Engineer: A leucine sits on a helix near the N terminus of our target, the Clostridium HTH-type transcriptional regulator SrpR, facing a 72-residue minibinder.

The target is: MPDSYTEVQKKLTKESIFIALIKLLEKHQFNEVTITQITNLAGVSRMAFYRNYNVKEDIITTYLDELFNEFMNEIKNSRASEKYDVALLYFSYFKERKDFIEVLIKSGLIYIFYDRLSCYLFNFLESIGGNNLPYNNYLTRYASGGLYSILIEWINNDTKESVEEMAKLIAEINI

The starting binder is: ARRDDRDARARRELARLIRRFSRKYFRPFRRNPASALIYRFVRKRLAVVSESGDPRLFRFVRRRFLRLLRPA

Predicted starting complex, target first:
């Protein structure tokens, strides 16, 4: 099982780097955090960092891509296609991960979440035949902006409404 | 047998490390999003390492956990 062990080691290295960054963000602004601080706390070499990433922001982008890929797989496996059902999964998935969203808000990194959400929404809509619509890029940005803004507002209000209430809101929005 | 003894010692060390880490991070995670996120990640990793029984994986994870116990 050498390939399986090597893959686990690579995953643990990336997780160590991620956790080190999250811990540094408790007390430091993102722009103040150095790659050397991250690698020292993670217990990895600078060479190991650069094998995985080009810049510090890539730590966040890579983790978000993992989350969005997992989310897209949950949509596929559930066979959710109706607006309500997809929205229900969206709010459920990110409620369980609200601590990460809150770290991004506090650290000034939430723009990365919006950018990745827009990308995955575009790919999702394209996969179900949505690329036939005129101005598809603008419509995707509009939809992702709404989904993003509503999620952030809900998280900032301690997710007081249920995921069902939030999904109903999305399903009732006619755009 | 020598491998079995090393595995048993490694599992006991892991259990002690898990308890120490849980005591340090459990309460702060609930009041601080960063701490809560760290606890979530560590808890998932502890479960995987505990079930695997792989001493190479244990040594790798142990080094990482000890660094998280240090001041930032």
């Amino acid at each position: 099982m050498p390939d399986s062990y090597t893959e686990v080691q690579k995953k643990l290295t990336k997780e160590s780097i991620f956790i080190a960054l999250i811990k540094l963000l408790e007390k430091h602004q993102f722009n103040e955090v150095t790659i050397t601080q991250i690698t020292n706390l993670a217990g990895v070499s600078r060479m190991a960092f650069y094998r995985n990433y080009n810049v510090k922001e890539d730590i966040i982008t890579t983790y978000l891509d993992e989350l969005f890929n997992e989310f897209m797989n949950e949509i596929k496996n559930s066979r959710a296609s109706e607006k309500y059902d997809v929205a229900l999964l969206y709010f459920s998935y990110f409620k369980e991960r609200k601590d990460f969203i809150e770290v991004l808000i506090k650290s000034g990194l939430i723009y990365i979440f919006y950018d990745r959400l827009s990308c995955y929404l575009f790919n999702f809509l394209e996969s179900i035949g949505g690329n036939n619509l005129p101005y598809n890029n603008y419509l995707t940005r509009y939809a992702s902006g709404g989904l993003y803004s509503i999620l952030i507002e809900w998280i900032n209000n301690d997710t007081k409404e249920s995921v069902e209430e939030m999904a109903k809101l999305i399903a009732e929005i006619n755009i | 047998a020598r491998r079995d003894d090393r595995d048993a010692r490694a599992r006991r060390e892991l259990a002690r490390l898990i308890r120490r880490f849980s005591r340090k991070y459990f309460r702060p995670f609930r009041r601080n999003p960063a701490s809560a996120l760290i606890y979530r990640f560590v808890r998932k990793r502890l479960a995987v390492v505990s079930e695997s029984g792989d001493p190479r994986l244990f040594r790798f994870v142990r080094r990482r956990f000890l660094r998280l116990l240090r001041p930032a």

How do the two meet?

Analyst: That leucine is the target's L12. Binder helix 3 runs past it, while helix 2 lies across the target's F18, I19 and I22 and reaches D99 and E102. All structures and outcomes here are inferred from a model's predictions, not measured. Each step edits the best binder so far, the parent.

Engineer: What does N32T+P33R+F60L do?

Analyst: Predicted affinity increases greatly, and this becomes the parent. On binder helix 2, R33 keeps proline's contacts with the target's D99 and E102, adding V103 and a salt bridge to E102. On helix 3, L60 touches the target's Y5 and Q9 as well as L12. Loop residue T32, like the asparagine, only grazes the target's E26. Charge pairing and better packing could both contribute.

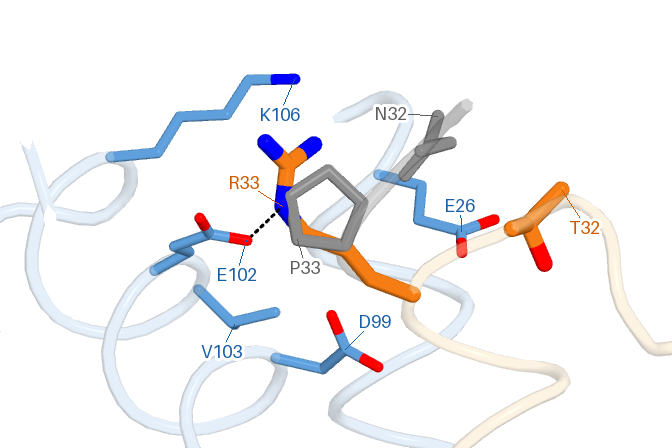
P33R and N32T near the target's E26, D99, E102, V103 and K106, with old side chains gray, new ones orange and target residues blue. Only one of the repeated predictions is pictured each time, with dashes for its possible hydrogen bonds; the text goes by what most predictions agree on, which may be fewer bonds.

Engineer: How about R33K+L60V+R64M?

Analyst: That is expected to hurt, so the parent stays. Binder K33 preserves arginine's contacts, but the shorter V60 loses the target's Y5 and Q9. M64, also on helix 3, still touches the target's L12 but gives up the hydrogen bond to T13. These helix 3 losses seem the likelier cause.

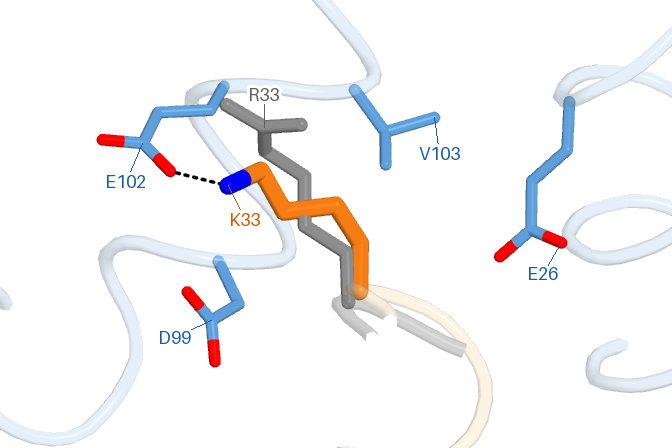
R33K beside the target's E26, D99, E102 and V103.

Engineer: And R33K+L37I+I38Y+R45S, all on helix 2?

Analyst: The set is predicted to weaken binding and is dropped. The binder adopts another pose: I37 leaves the target's I22 and F100 for Y5, Q9 and L12, and Y38 moves from I19 to L12. Binder K33 and S45 lose the salt bridges to the target's E102 and E15. Reshaping neighboring hydrophobic side chains may spoil the original fit.

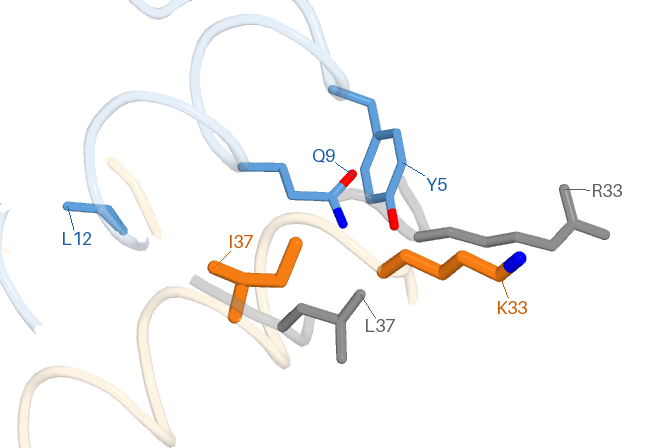
L37I and R33K near the target's Y5, Q9 and L12, with the old binder laid onto the new pose.

Engineer: What happens with F41W+R64M+L68A+A72G?

Analyst: By the model, this binder is far less likely to bind, and it has no reliable placement. In the parent, which stays, F41 on helix 2 nestles against the target's E15, F18, I19 and Y63, where tryptophan may be too bulky. On helix 3, A68 would cover less of the target's S16 and I19, and M64 would lose the T13 hydrogen bond. Terminal A72 has no consistent contact.

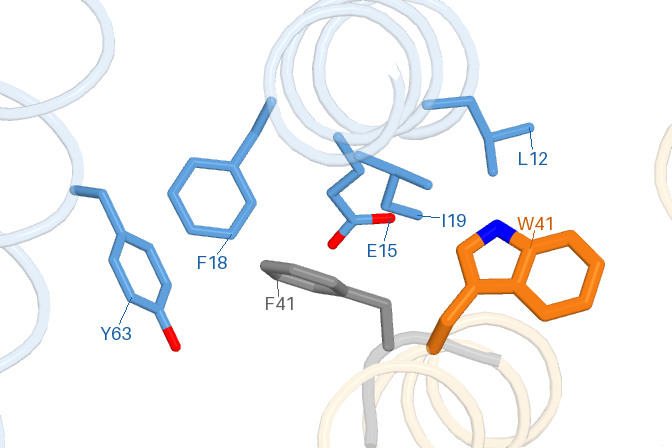
F41W laid onto the earlier pose, among the target's L12, E15, F18, I19 and Y63.

Engineer: What about L37K+R70E+A72G?

Analyst: Predicted affinity decreases sharply, so none is kept. The model cannot settle on a pose. The parent's L37 rests against the target's I22 and F100, and a charge in that hydrophobic patch is a plausible culprit. The tail's R70 bonds to the target's K23 through the backbone, so its side chain's role is less clear.

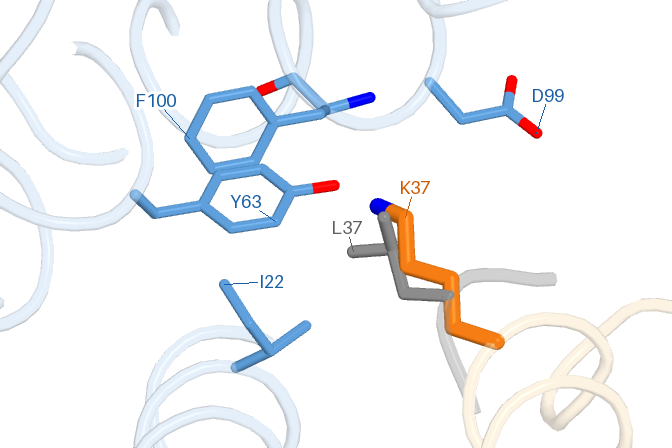
L37K by the target's I22, Y63, D99 and F100.

Engineer: How does R33K+A36V+L60I+V61A fare?

Analyst: It is expected to hurt badly and is discarded, with no dependable pose. Binder V36 adds bulk beside the target's D99, while I60 and A61 reshape and shrink the cover over L12. Valine and isoleucine, branched near the backbone, also suit helices less well. No single edit can be blamed.

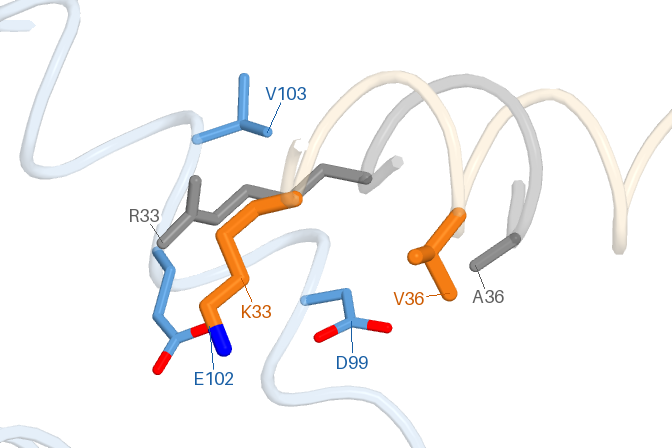
R33K and A36V near the target's D99, E102 and V103.

Engineer: Suppose we take R33P+L57V+R67D?

Analyst: Predicted affinity decreases, leaving the parent in place. Restoring the binder's proline removes the salt bridge to the target's E102. On helix 3, the short D67 loses arginine's hydrogen bonds to the backbone of the target's N40 and L41, while V57 still touches Y5 and V8. The lost polar contacts probably matter more.

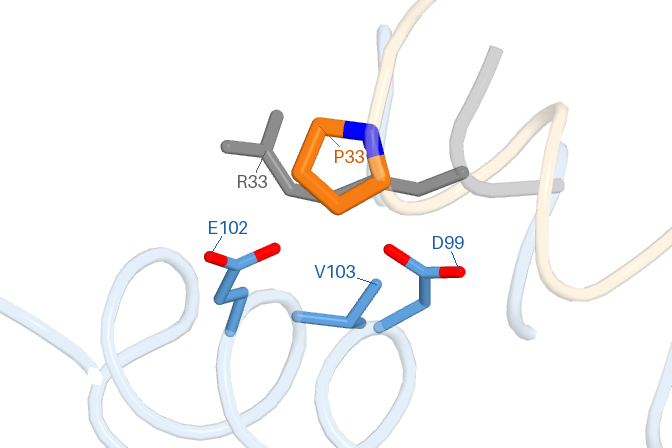
R33P beside the target's D99, E102 and V103.

Engineer: What does R64Q do alone?

Analyst: It is predicted to weaken binding greatly and is not kept. The binder's arginine touches the target's L12 and hydrogen bonds to T13, whereas glutamine engages S16 instead. Arginine's reach or charge may matter, though this exchange of contacts hardly explains so large a drop.

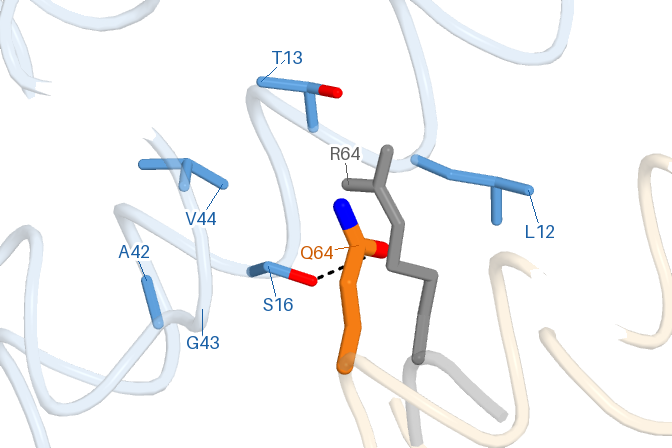
R64Q among the target's L12, T13, S16, A42, G43 and V44.

Engineer: And R45Q, on helix 2?

Analyst: That is expected to help, and it joins the parent. The binder's arginine forms a salt bridge with the target's E15 but sits near the positive K11. Neutral glutamine hydrogen bonds to E15 and still touches L12, so relief from repulsion may explain the gain. Binder I38 also picks up the target's I22 and K23.

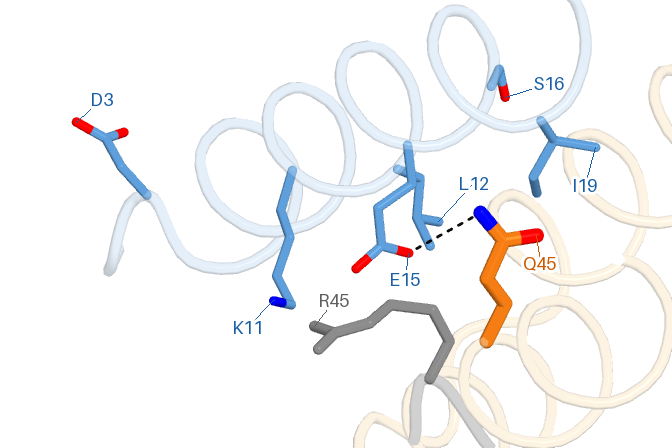
R45Q with the target's D3, K11, L12, E15, S16 and I19.

Engineer: What comes of Q45R+L57H+V61L?

Analyst: Predicted affinity falls steeply, and the parent stands. Binder R45 regains both the target's E15 salt bridge and the proximity to K11. H57 loses the target's Q9 and L12, while L61 still meets L12. Undoing the previous gain may account for part of the fall.

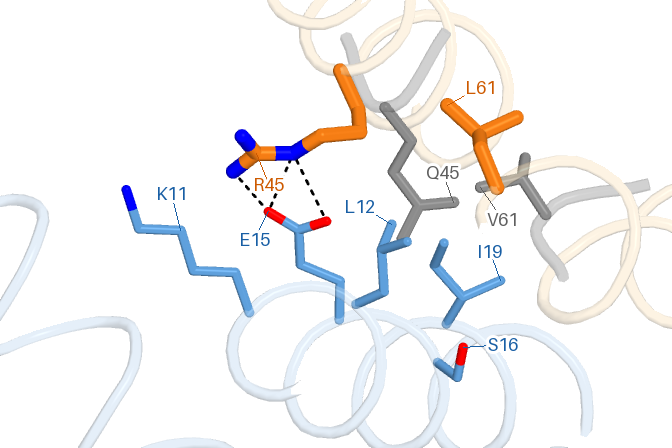
Q45R and V61L near the target's K11, L12, E15, S16 and I19.

Engineer: What about L57H by itself?

Analyst: Predicted affinity is essentially unchanged, so leucine stays. The binder's histidine keeps the target's Y5, V8 and L12, loses Q9 and adds a hydrogen bond to the Y5 backbone. This edit alone therefore does not explain the previous step.

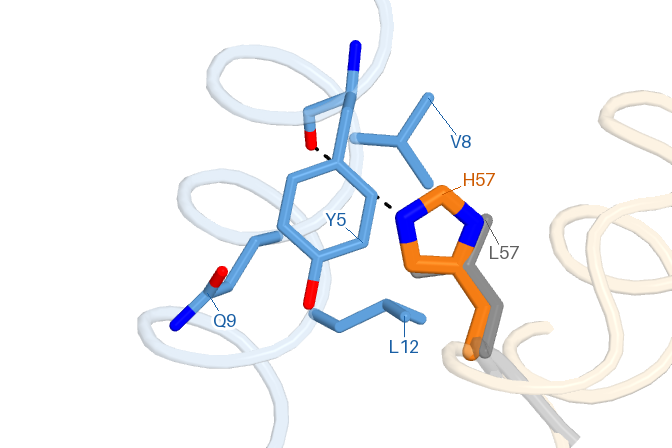
L57H against the target's Y5, V8, Q9 and L12.

Engineer: How does R64Q do in this parent?

Analyst: The binder is less likely to bind, by the model, and keeps arginine. R64 here hydrogen bonds to the target's T13 and S16. Glutamine holds S16 and touches I19 and A42 but lets go of T13, a loss common to both single-edit comparisons.

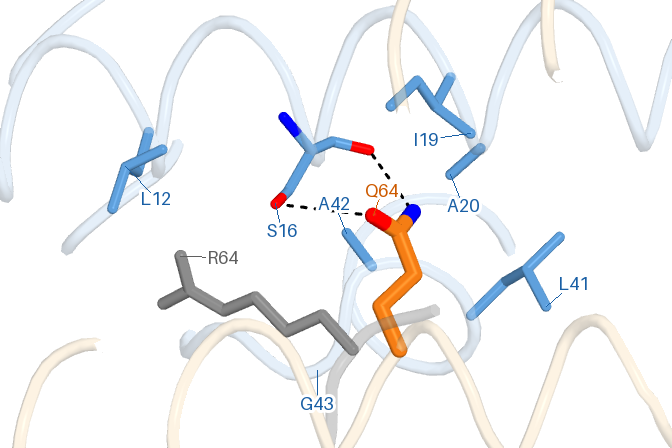
R64Q near the target's L12, S16, I19, A20, L41, A42 and G43.

Engineer: What of R33F+A36E+F41H+R64I?

Analyst: They are expected to hurt considerably and are dropped. Binder F33 finds the target's I22, D99 and F100, but binder L37 loses D99 and F100. E36 puts a negative charge by the target's D99, polar H41 abandons F18 and Y63, and I64 cannot hydrogen bond to T13 or S16. Any of these could outweigh the new contacts.

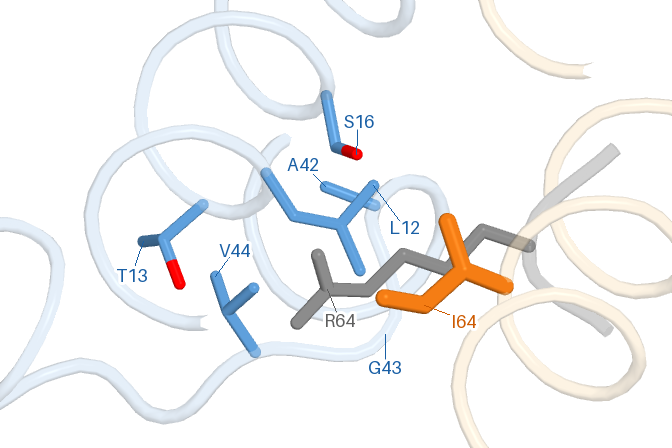
R64I beside the target's L12, T13, S16, A42, G43 and V44.

Engineer: And R56K, on helix 3?

Analyst: It is predicted to weaken binding, so arginine remains. The binder's R56 lies against the target's Y5, while lysine makes no lasting contact, and binder R64 loses T13 too. Arginine's flat, charged tip may suit an aromatic ring better.

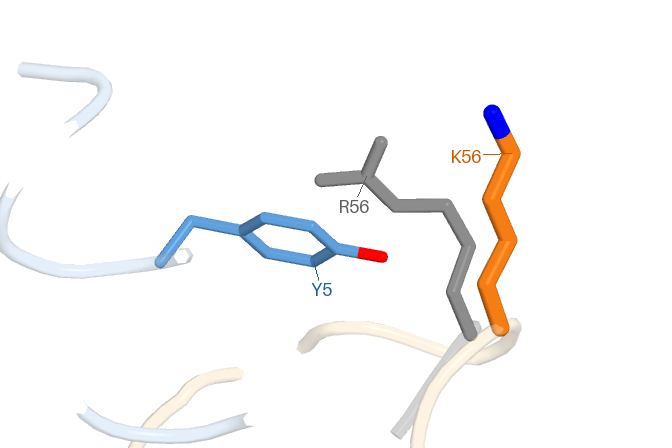
R56K next to the target's Y5.

Engineer: What does F26L+S35G+F41V+Q45R give?

Analyst: Predicted affinity increases, and all four enter the parent. Binder V41 keeps the target's F18, I19 and Y63 and adds E15. Binder R45, still near the target's K11, now forms salt bridges with D3 as well as E15, which might offset the repulsion. G35 on helix 2 gives up hydrogen bonding to the target's E26, and the binder's L26 on helix 1 stays out of steady contact. The credit cannot be divided.

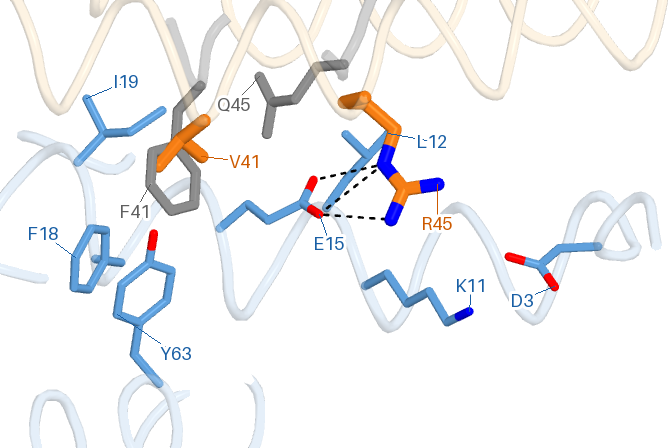
Q45R and F41V with the target's D3, K11, L12, E15, F18, I19 and Y63.

Engineer: How does L57H fare now?

Analyst: It is expected to make no real difference and is not adopted. Either binder side chain touches the target's Y5 and V8, so this position seems tolerant.

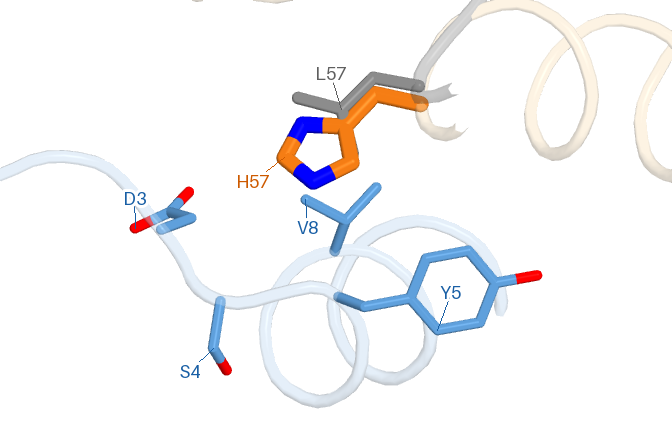
L57H near the target's D3, S4, Y5 and V8.

Engineer: And A36R+V61L+R64Q?

Analyst: The model finds binding about equally likely, so the parent stays. Binder R36 gains a salt bridge to the target's D99, L61 maintains contact with L12, and Q64 again loses T13. The new bridge may compensate for that loss, but it is never tested alone.

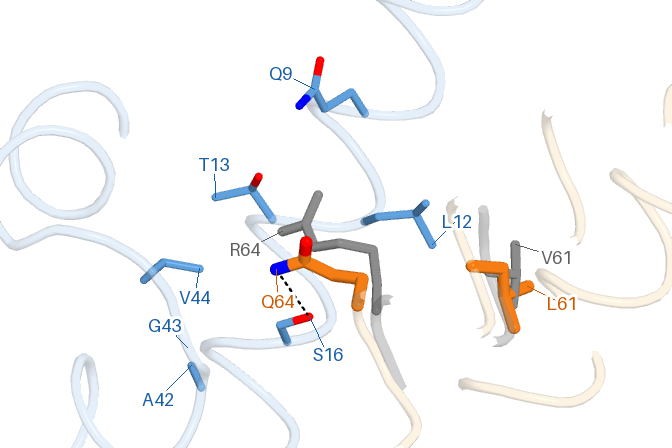
R64Q and V61L by the target's Q9, L12, T13, S16, A42, G43 and V44.

Engineer: What about R56V+F65R+L68P, all on helix 3?

Analyst: These are predicted to weaken binding severely and are discarded, with no credible pose emerging. The parent's R56 now only brushes the target's Y5, but its F65 covers L12, E15 and I19, and its L68 meets S16, I19, A20 and L41. Adding charge and a helix-breaking proline there plausibly disrupts the hydrophobic face.

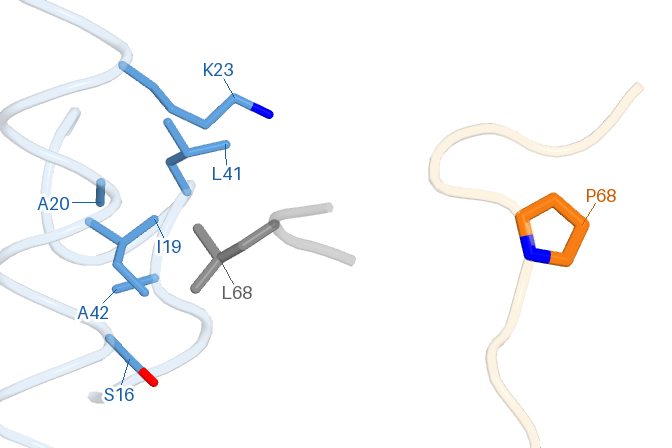
L68P laid onto the earlier pose, near the target's S16, I19, A20, K23, L41 and A42.

Engineer: Which design comes out best overall?

Analyst: The one carrying F26L+N32T+P33R+S35G+F41V+F60L, with position 45 back at arginine. It is far more likely to bind than the start, by the model, and its predicted interface is confident.

Its sequence is: ARRDDRDARARRELARLIRRFSRKYLRPFRRTRAGALIYRVVRKRLAVVSESGDPRLFRLVRRRFLRLLRPA

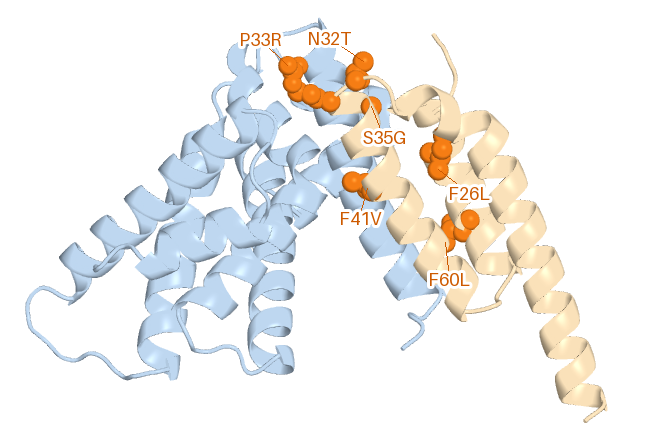
The final complex, with the target pale blue, the binder pale orange and side chains that differ from the start as orange spheres.

Engineer: So what does this target want from a binder?

Analyst: The predictions favor a hydrophobic face on helices 2 and 3. Binder L37, I38 and V41 cover the target's F18, I19, I22, Y63 and F100, while binder L60, V61, F65 and L68 follow the target helix from Y5 through L12 to A20.

Around that face, they favor arginines: binder R64 reaching the target's T13, R56 near Y5, R67 at the N40 backbone and R33 near E102. The single edits support R64 and R56 most directly. Binder position 45 seems to depend on context, with glutamine favored in one parent and arginine present in the best design, where it also reaches the target's D3. Binder position 57 accepts leucine or histidine.

The predictions disfavor glutamine alone at binder position 64 and lysine at 56. On the weaker evidence of combined edits, they also argue against charge at binder positions 37 and 65, tryptophan or histidine at 41, an acid at 36 or 67, and alanine or proline at 68.